# A helical minibinder against a bacterial response regulator

A lone tryptophan, the only one in the target's sequence, sat on a helix near the end of the chain. Around it, that helix, neighbouring strands and their loops formed a largely hydrophobic surface. The protein was a bacterial response regulator, possibly just one domain of it, and the binder was an 80-residue miniprotein.

Target sequence: MTTATSGDRTLHILLIEDDEVDVMNVRRAFQKNHIANPLYVATNGLEGLEMLRNGAVPEGRRLVLLDLNLPKMNGIEFLRVLRADPELRTVSVVVLTTSADERDKIDAYNLNVAGYLLKPVTFINFVEVMATLNKYWTLVEMP

Starting binder: SEIEKLLEQLEEILQALFAYLKALLGDDFNEEKMEELKKRNKKFFKEAEKKIIEDPSNAEEIFKKELEEYIKELRERFLQ

The predicted pose of the binder on its target:
Amino acid sequence: MTTATSGDRTLHILLIEDDEVDVMNVRRAFQKNHIANPLYVATNGLEGLEMLRNGAVPEGRRLVLLDLNLPKMNGIEFLRVLRADPELRTVSVVVLTTSADERDKIDAYNLNVAGYLLKPVTFINFVEVMATLNKYWTLVEMP
Amino acid sequence: SEIEKLLEQLEEILQALFAYLKALLGDDFNEEKMEELKKRNKKFFKEAEKKIIEDPSNAEEIFKKELEEYIKELRERFLQ
């Protein structure tokens, strides 16, 4: 029986975003704030699901940052498939929105998202929150 | 209003923070911790809202200071 749980605190973050500029802005915000969490990028919902299913995003502690306006499988379709999948239905999702209307639409579909972040201002503020949490967290201090 | 938008941002951040801590803690995030965090977020929001409404000319400074202090409290409670 293993007791080594301290090194297993890695939270893997999957960003599902098709806009290269938005992806770069997320990477820059993480870098500027010294966010050491692994960041994985999918450019559509199908790719995101595949990465969750095939282990490209390691199982365990996972958070999905989801843009709704995606090619192929859009964000609403992604959420429906995710919640219907017995292996993935509990994965935490935060939706990146451009308006309150998108939030109301998802709530009306009862798609069980963990929260919403308005781009770009609220998302940037949230990255700073992550940085404050990580400031005294062993992972950040031991690059 | 500017105050209304700031409070909406705070609420969004607290929901995302809940999601972040849930994902970070994994199996350690049990029902008891979930309910505790919900109560702490609700209490914090009401207290921060009051301070911001009472001193609107300093709303952004209050927002940043109160949130930073709250995040430190959460780290001590949940990530120690």
């Amino acid at each position: 029986m293993t007791t080594a749980t301290s090194g297993d605190r890695t939270l893997h973050i999957l960003l599902i975003e098709d806009d290269e500029v938005d992806v770069m802005n997320v990477r820059r915000a993480f870098q500027k704030n010294h966010i050491a969490n692994p960041l994985y990028v999918a450019t559509n919902g199908l790719e995101g699901l595949e990465m969750l299913r095939n282990g490209a995003v390691p199982e365990g502690r996972r958070l999905v940052l989801l843009d709704l306006n995606l090619p192929k499988m859009n964000g609403i379709e992604f959420l429906r498939v995710l919640r219907a999948d017995p292996e993935l239905r509990t994965v935490s999702v935060v939706v990146l929105t451009t308006s309150a209307d998108e939030r109301d639409k998802i709530d009306a579909y009862n798609l069980n998202v963990a929260g919403y972040l308005l781009k770009p201002v609220t998302f940037i503020n949230f990255v700073e929150v992550m940085a404050t949490l990580n400031k005294y967290w062993t992972l950040v201090e031991m690059p | 209003s500017e105050i209304e938008k700031l409070l909406e941002q705070l609420e969004e951040i607290l929901q995302a923070l809940f999601a972040y801590l849930k994902a970070l803690l994994g199996d350690d995030f049990n029902e008891e911790k979930m309910e505790e965090l919900k109560k702490r977020n609700k209490k914090f929001f009401k207290e921060a809202e009051k301070k911001i409404i009472e001193d609107p000319s300093n709303a952004e400074e209050i927002f940043k200071k109160e949130l930073e202090e709250y995040i430190k409290e959460l780290r001590e409670r949940f990530l120690q």

Every structure here was computed, as was every verdict on whether binding improved, worsened or held steady; nothing was measured.

The starting binder presented its first and third helices to the target. From helix 1, Q9, E12 and I13 gathered around target T122, while A16 and Y20 flanked target F126. From helix 3, L67, I71, R75 and L79 followed the target's helix from V129 to the tryptophan, W137. In each round, a script made substitutions in the best binder so far, the incumbent, and the result was compared with it.

## 1. I13N + L79I

With I13N + L79I, the model judged the binder less likely to bind. In helix 1, I13 had rested on target T122 and N125; asparagine left T122, touched V129 and hydrogen-bonded to the backbone of F126. In helix 3, I79 kept target W137 but let go of L133. The pose shifted, and the new hydrogen bond apparently did not repay the lost packing.

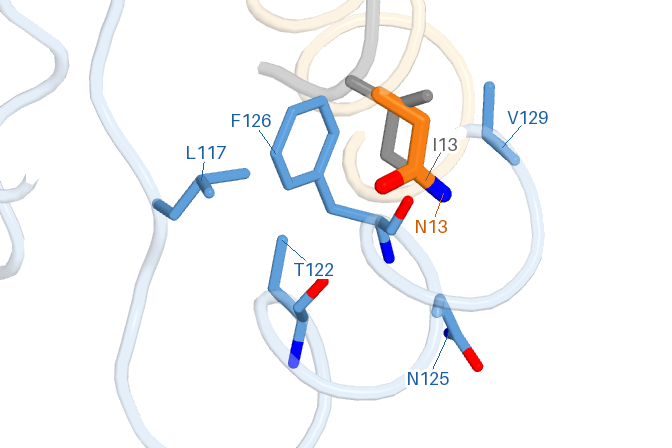
I13N near target T122, N125, F126 and V129, with the old side chain gray, the new one orange and target residues blue. Here and below, any dashes link polar atoms that lie close in one sampled model; only those that persist from model to model count as bonds in the text.

## 2. Y20S

Y20S made predicted binding far less likely. The binder's tyrosine had lain among target L11, F126, M130 and L133, with a hydrogen bond to N134. With serine, the model could not place the binder reliably. Serine retains a hydroxyl but little reach, so it probably left this hydrophobic pocket empty.

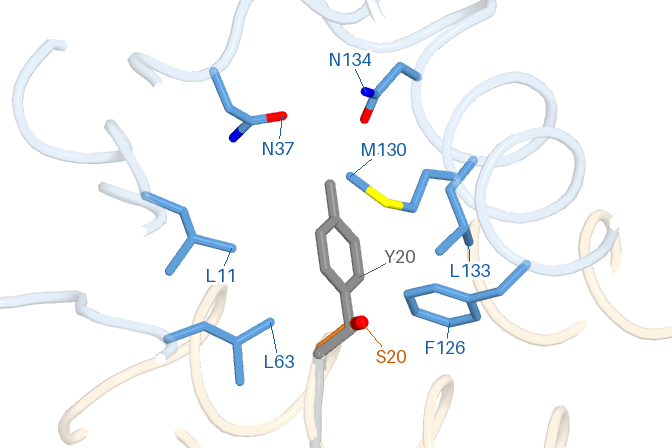
Y20S laid onto the earlier pose, among target L11, F126, M130, L133 and N134.

## 3. Y20M + R75F

Y20M + R75F left the modelled chance of binding about the same. Methionine reached the same hydrophobic target residues as tyrosine, without the bond to N134. In helix 3, F75 gave up arginine's hydrogen bond to the backbone of target T132 but spread from L133 onto Y136, W137 and V140. Both changes may have been harmless, or one may have offset the other. The starting design remained the incumbent.

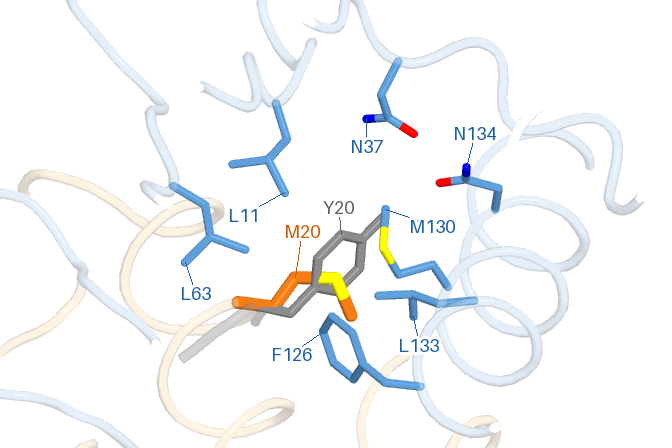
Y20M beside target L11, F126, M130, L133 and N134.

## 4. E12Q + L21M

The model found E12Q + L21M more likely to bind. Like the glutamate before it, binder Q12 lay against target Y116 and T122 and bonded to the backbone of L118, though the hydrogen bond to T122 disappeared. Further along helix 1, M21 settled onto target L133, which leucine had only grazed. Removing a charge from the interface or adding that packing could each explain the gain. Both substitutions were carried forward.

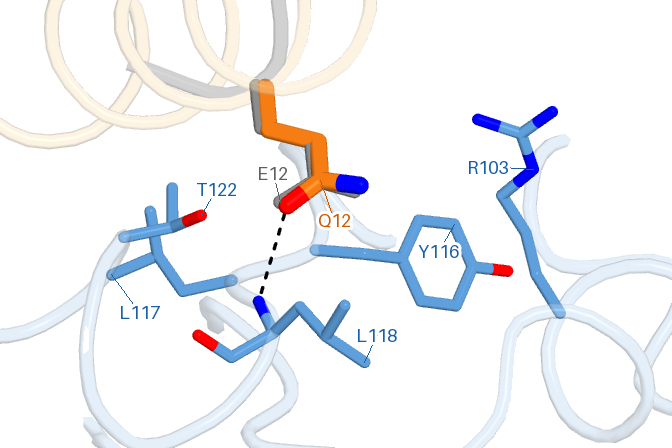
E12Q beside target Y116, L117, L118 and T122.

## 5. A16I + R75W

A16I + R75W was much less likely to bind, by the model. Binder A16 had nestled against target V94, L117 and F126; isoleucine exchanged V94 for V129, and binder Q12 lost its bond to the L118 backbone. W75 extended from target Y136 to W137 and V140 and bonded to the Y136 backbone. Those additions may have been outweighed by a branched side chain crowding helix 1.

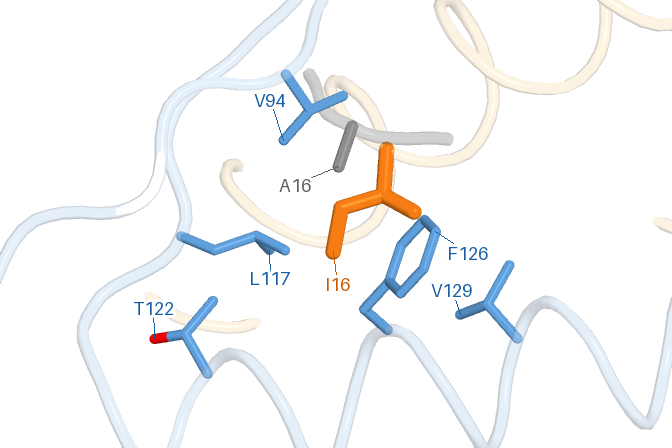
A16I among target V94, L117, F126 and V129.

## 6. A16M + M21F

Predicted binding became far less likely with A16M + M21F. M16 left target V94 and reached toward V121 and N125, while F21 touched L133 just as methionine had. The pose moved, taking binder Q9 and Q12 off target T122. Crowding at position 16 was again plausible, although the phenylalanine could have contributed.

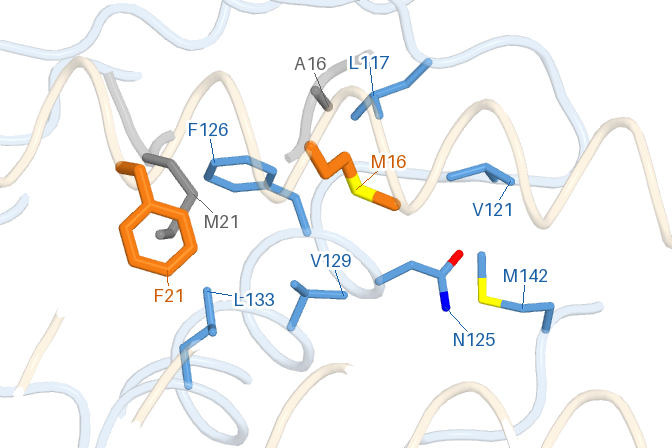
A16M and M21F with target L117, V121, N125, F126 and L133.

## 7. I71A

I71A raised the modelled likelihood of binding. This helix 3 residue lost target V129 but still touched T132 and L133. Elsewhere, binder L17 gained target L133, Y20 pressed against N134 and L25 made a backbone hydrogen bond to R61, while binder L24 and L79 came off W137. Trimming the side chain may have let the helices seat more comfortably. The alanine joined the incumbent.

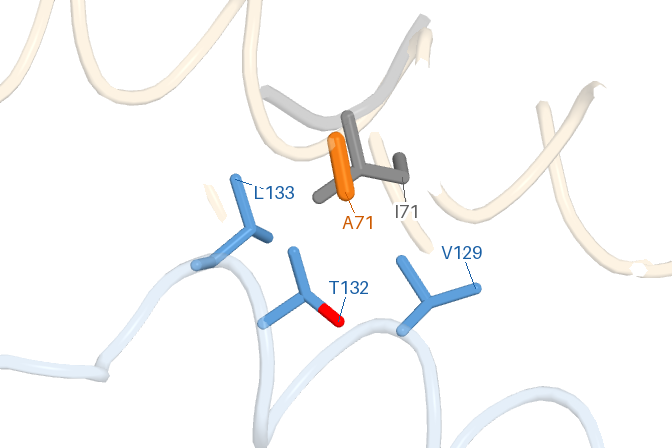
I71A facing target V129, T132 and L133.

## 8. L17Y + L24Y

For L17Y + L24Y, the model put the chance of binding much lower. Binder Y17 found only leucine's old partners, target V129 and L133. Y24 kept its backbone bond to target R61 but traded L11 for W137. Earlier in helix 1, Q9 lost target T122 and N125, and I13 lost F126, suggesting that the added bulk had levered the helix out of position.

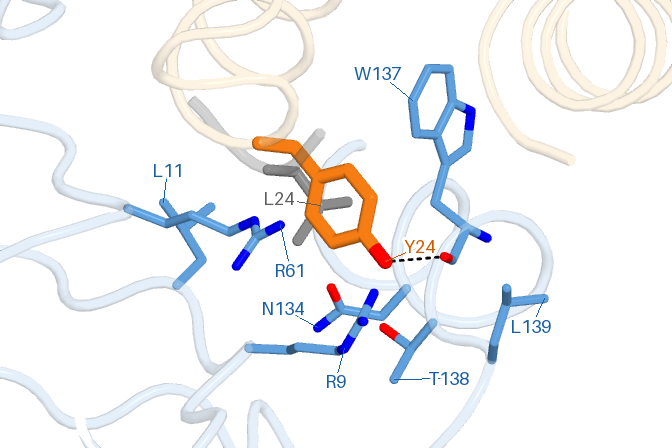
L24Y near target L11, R61 and W137.

## 9. A16F

On its own, A16F left the binder far less likely to bind in the model. Phenylalanine touched the same target residues as alanine, V94, L117 and F126, while binder Q9 lost T122. Here position 16 was isolated. Although its surroundings were hydrophobic, a methyl group seemed to fill the available space, which would also fit the results with isoleucine and methionine.

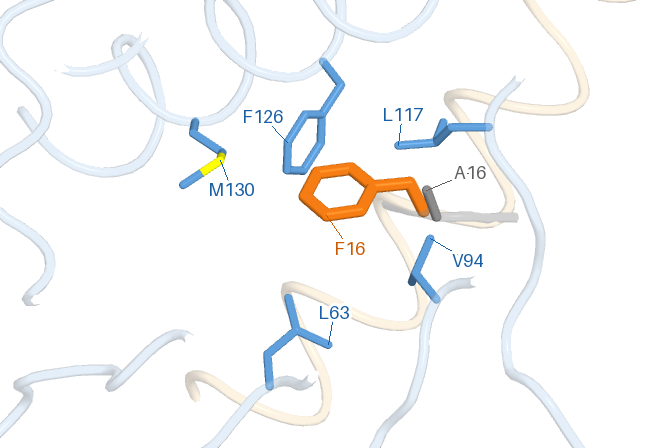
A16F against target V94, L117 and F126.

## 10. R75A + L79F

R75A + L79F came out more likely to bind, according to the model. Binder R75 had bonded to the backbone of target T132 and lain along L133 and K135; alanine simply touched Y136. F79 expanded leucine's contact with target L133 to include Y136 and W137. Binder K72 also reached Y136, and L24 regained W137. A small residue one turn from an aromatic ring may suit this aromatic patch, though neither was tested alone. The pair was kept.

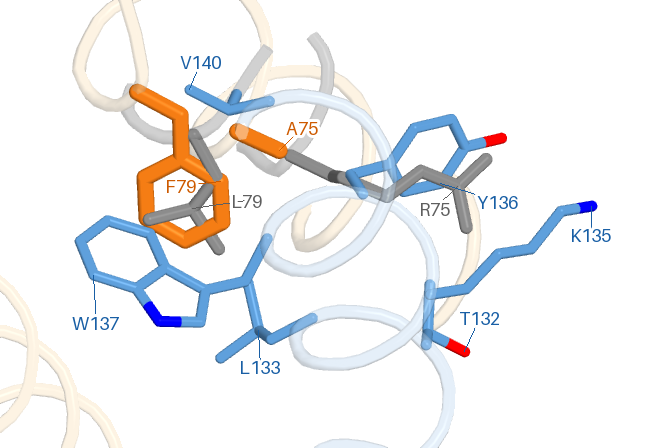
R75A and L79F along target T132, L133, K135, Y136 and W137.

## 11. Q12T + A23G

Q12T + A23G sharply reduced the predicted chance of binding. Binder Q12 had lain on target Y116, L118 and T122 and bonded to the L118 backbone; threonine merely brushed that region. G23 gave up alanine's packing on target L11. Threonine was probably too short for the backbone bond, and glycine may also have loosened helix 1.

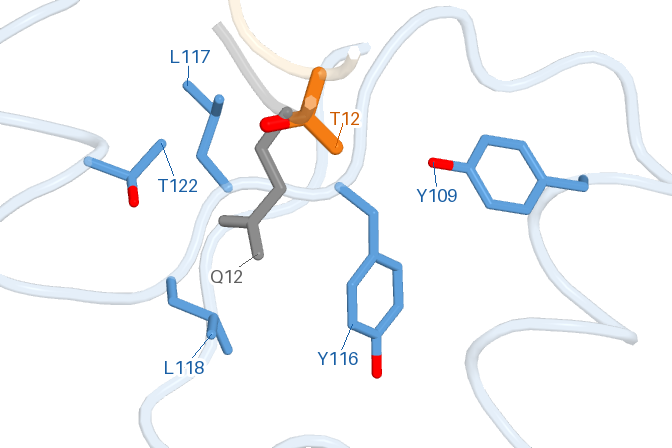
Q12T near target Y116, L117, L118 and T122.

## 12. A16D + A19G

The model rated A16D + A19G far less likely to bind. It found no dependable pose for the variant. Aspartate would have placed a charge against target V94, L117 and F126, a costly setting for a carboxylate. Binder A19 had made a backbone bond to target S92, which glycine could in principle retain, but only with a more flexible helix.

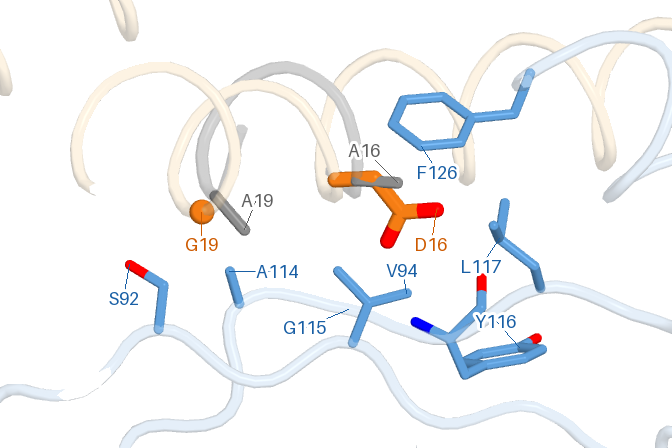
A16D and A19G laid onto the earlier pose, near target S92, V94, L117 and F126.

## 13. K64G

Binding was predicted to be much less likely after K64G. This helix 3 lysine had formed a salt bridge with target E128 and a hydrogen bond to N125. With glycine, the binder's placement became uncertain. Losing those polar links was a likely cause, though glycine's poor fit in helices could also have mattered.

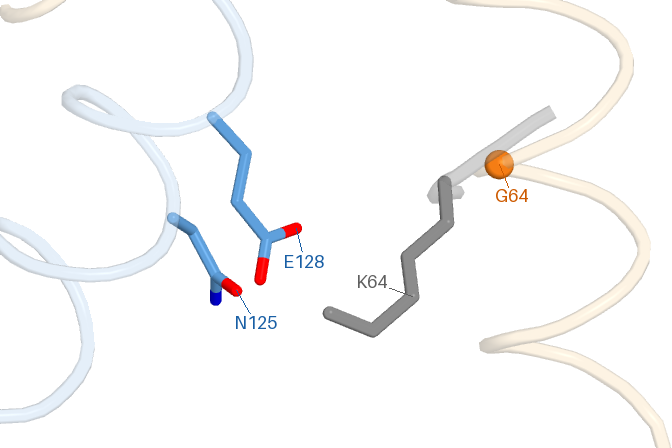
K64G laid onto the earlier pose, opposite target N125 and E128.

## 14. I13H + L67W

I13H + L67W fell far below the incumbent in modelled likelihood of binding. Binder H13 abandoned target T122, N125 and F126 for V129. W67 kept V129 and added packing and a hydrogen bond at T132, and binder E68 formed a salt bridge with target K135. Yet Q9 and Q12 both came off target T122. As in round 1, a more polar residue at 13 accompanied a disturbed helix 1, and new polar bonds did not rescue it.

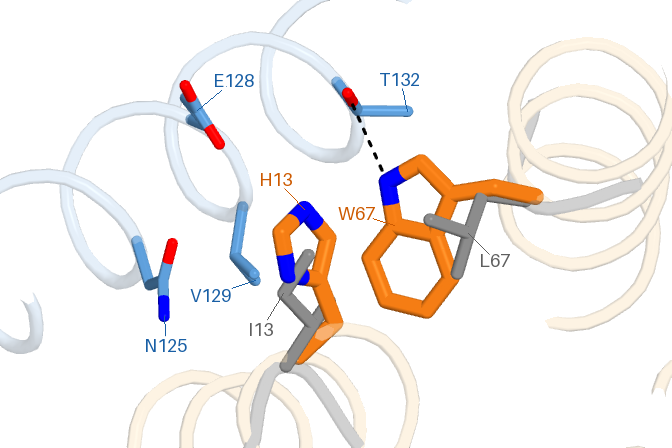
I13H and L67W near target N125, E128, V129 and T132, with the old binder laid onto the new pose.

## 15. L24E + F63H

By the model, L24E + F63H was far less likely to bind. Binder E24 retained target L11 and the backbone bond to R61 but lost W137. In helix 3, H63 scarcely reached target N125, against which phenylalanine had rested. Both substitutions put polar groups where hydrophobic ones had been packed, and either could have driven the decline.

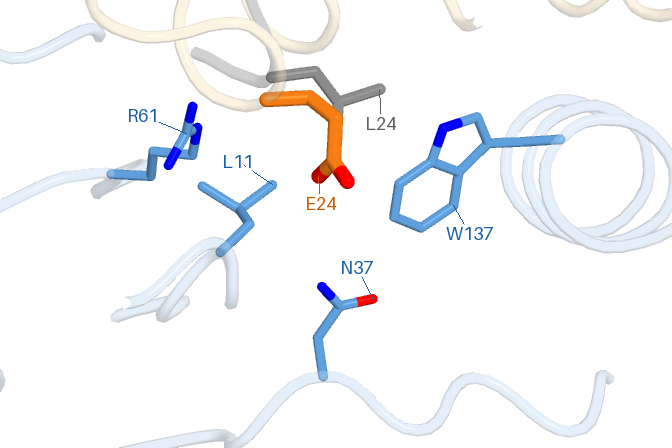
L24E beside target L11, R61 and W137.

## 16. Y20F + F79L

Y20F + F79L brought a steep drop in the computed chance of binding. Binder F20 held most of the pocket but lost target L63 and the hydrogen bond to N134. L79 kept target L133 and W137 but lost Y136. The missing hydroxyl need not have been the whole explanation, since methionine had lacked it in round 3 with no net penalty; the smaller residue at 79 may have mattered too.

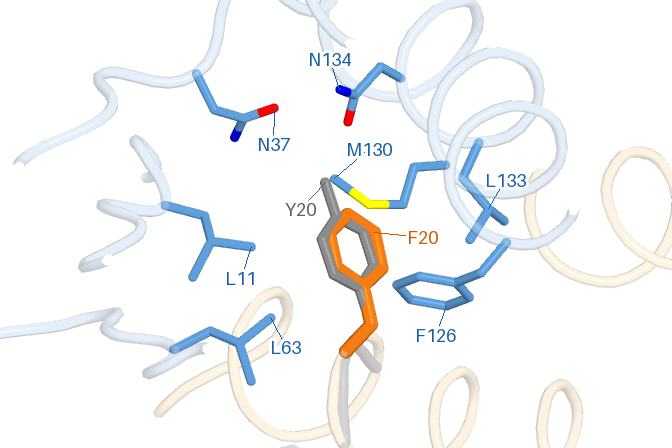
Y20F among target L11, L63, F126, M130, L133 and N134.

## 17. L17I + A23Y

With L17I + A23Y, the binder became much less likely to bind, by the model. No trustworthy arrangement of the complex emerged. Binder L17 had touched target L133, and A23 had sat against L11. A tyrosine may not have fitted in alanine's place, and isoleucine's branch near the backbone could have added strain.

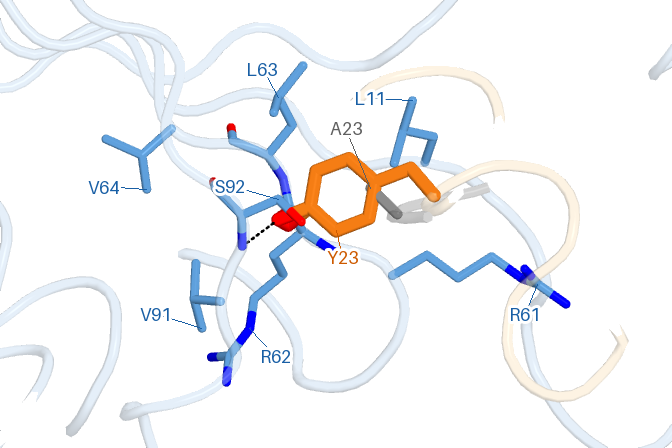
A23Y near target L11, R61, R62, L63 and S92.

## 18. Q12I + Y20V

The model gave Q12I + Y20V a far lower chance of binding. Binder I12 lay on target Y116, L117 and T122, but its side chain could not hydrogen-bond to L118. V20 reached only target F126 and M130, losing L11, L63, L133 and N134. Hydrophobicity alone seemed insufficient where the old side chains had supplied length and polar tips.

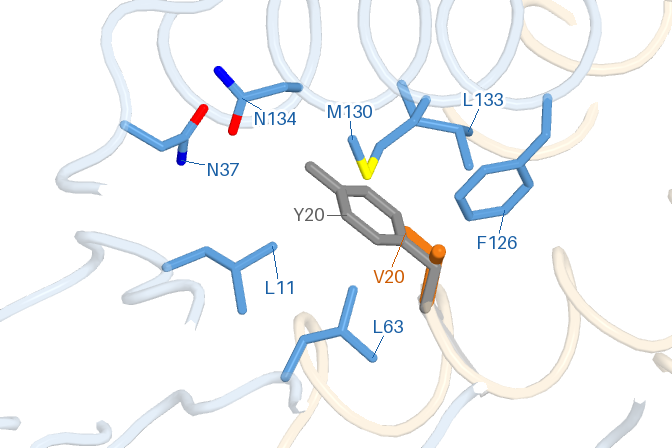
Y20V facing target L11, L63, F126, M130, L133 and N134.

## 19. Q15E

Q15E made the binder far less likely to bind, as modelled. In helix 1, Q15 had lain against target G115. With glutamate, the binder adopted a different pose, in which that residue just grazed target I35. A charge may have been unwelcome beside G115, but the contacts did not explain so large an effect.

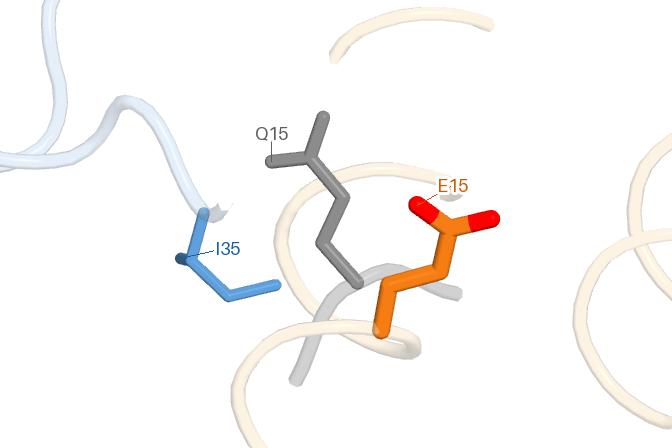
Q15E near target I35, with the old binder laid onto the new pose.

## The resulting design

The best design was the incumbent from round 10, carrying E12Q + L21M + I71A + R75A + L79F. The model placed it confidently and judged it far more likely to bind than the starting binder.

Final binder: SEIEKLLEQLEQILQALFAYMKALLGDDFNEEKMEELKKRNKKFFKEAEKKIIEDPSNAEEIFKKELEEYAKELAERFFQ

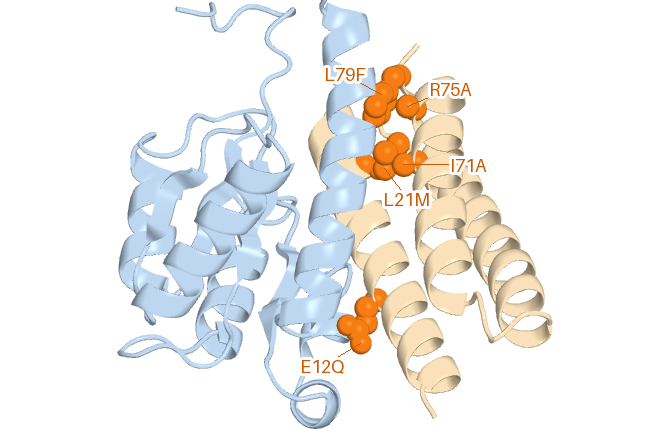
The whole final complex, with the target pale blue, the binder pale orange and the side chains that differ from the start as orange spheres.

## What the target asked of a binder

Along binder helix 1, the predictions favored alanine at 16, against target V94, L117 and F126, and a large side chain at 20, reaching across L11, F126, M130 and L133. Tyrosine served there and also bonded to N134; methionine was tolerated alongside R75F. On evidence from paired substitutions, they also favored glutamine at 12 for the target's L118 backbone, alanine at 19 and 23, and hydrophobic residues at 13, 17, 21 and 24.

Along helix 3, they favored lysine at 64, opposite target E128 and N125, and alanine at 71, over T132 and L133. Alanine at 75 with phenylalanine at 79 suited target Y136 and W137.

The clearest things to avoid, by these predictions, were bulk at binder position 16, a short side chain at 20, glutamate at 15 and glycine at 64. Extra contacts on helix 3 did not compensate when helix 1 lost its seating.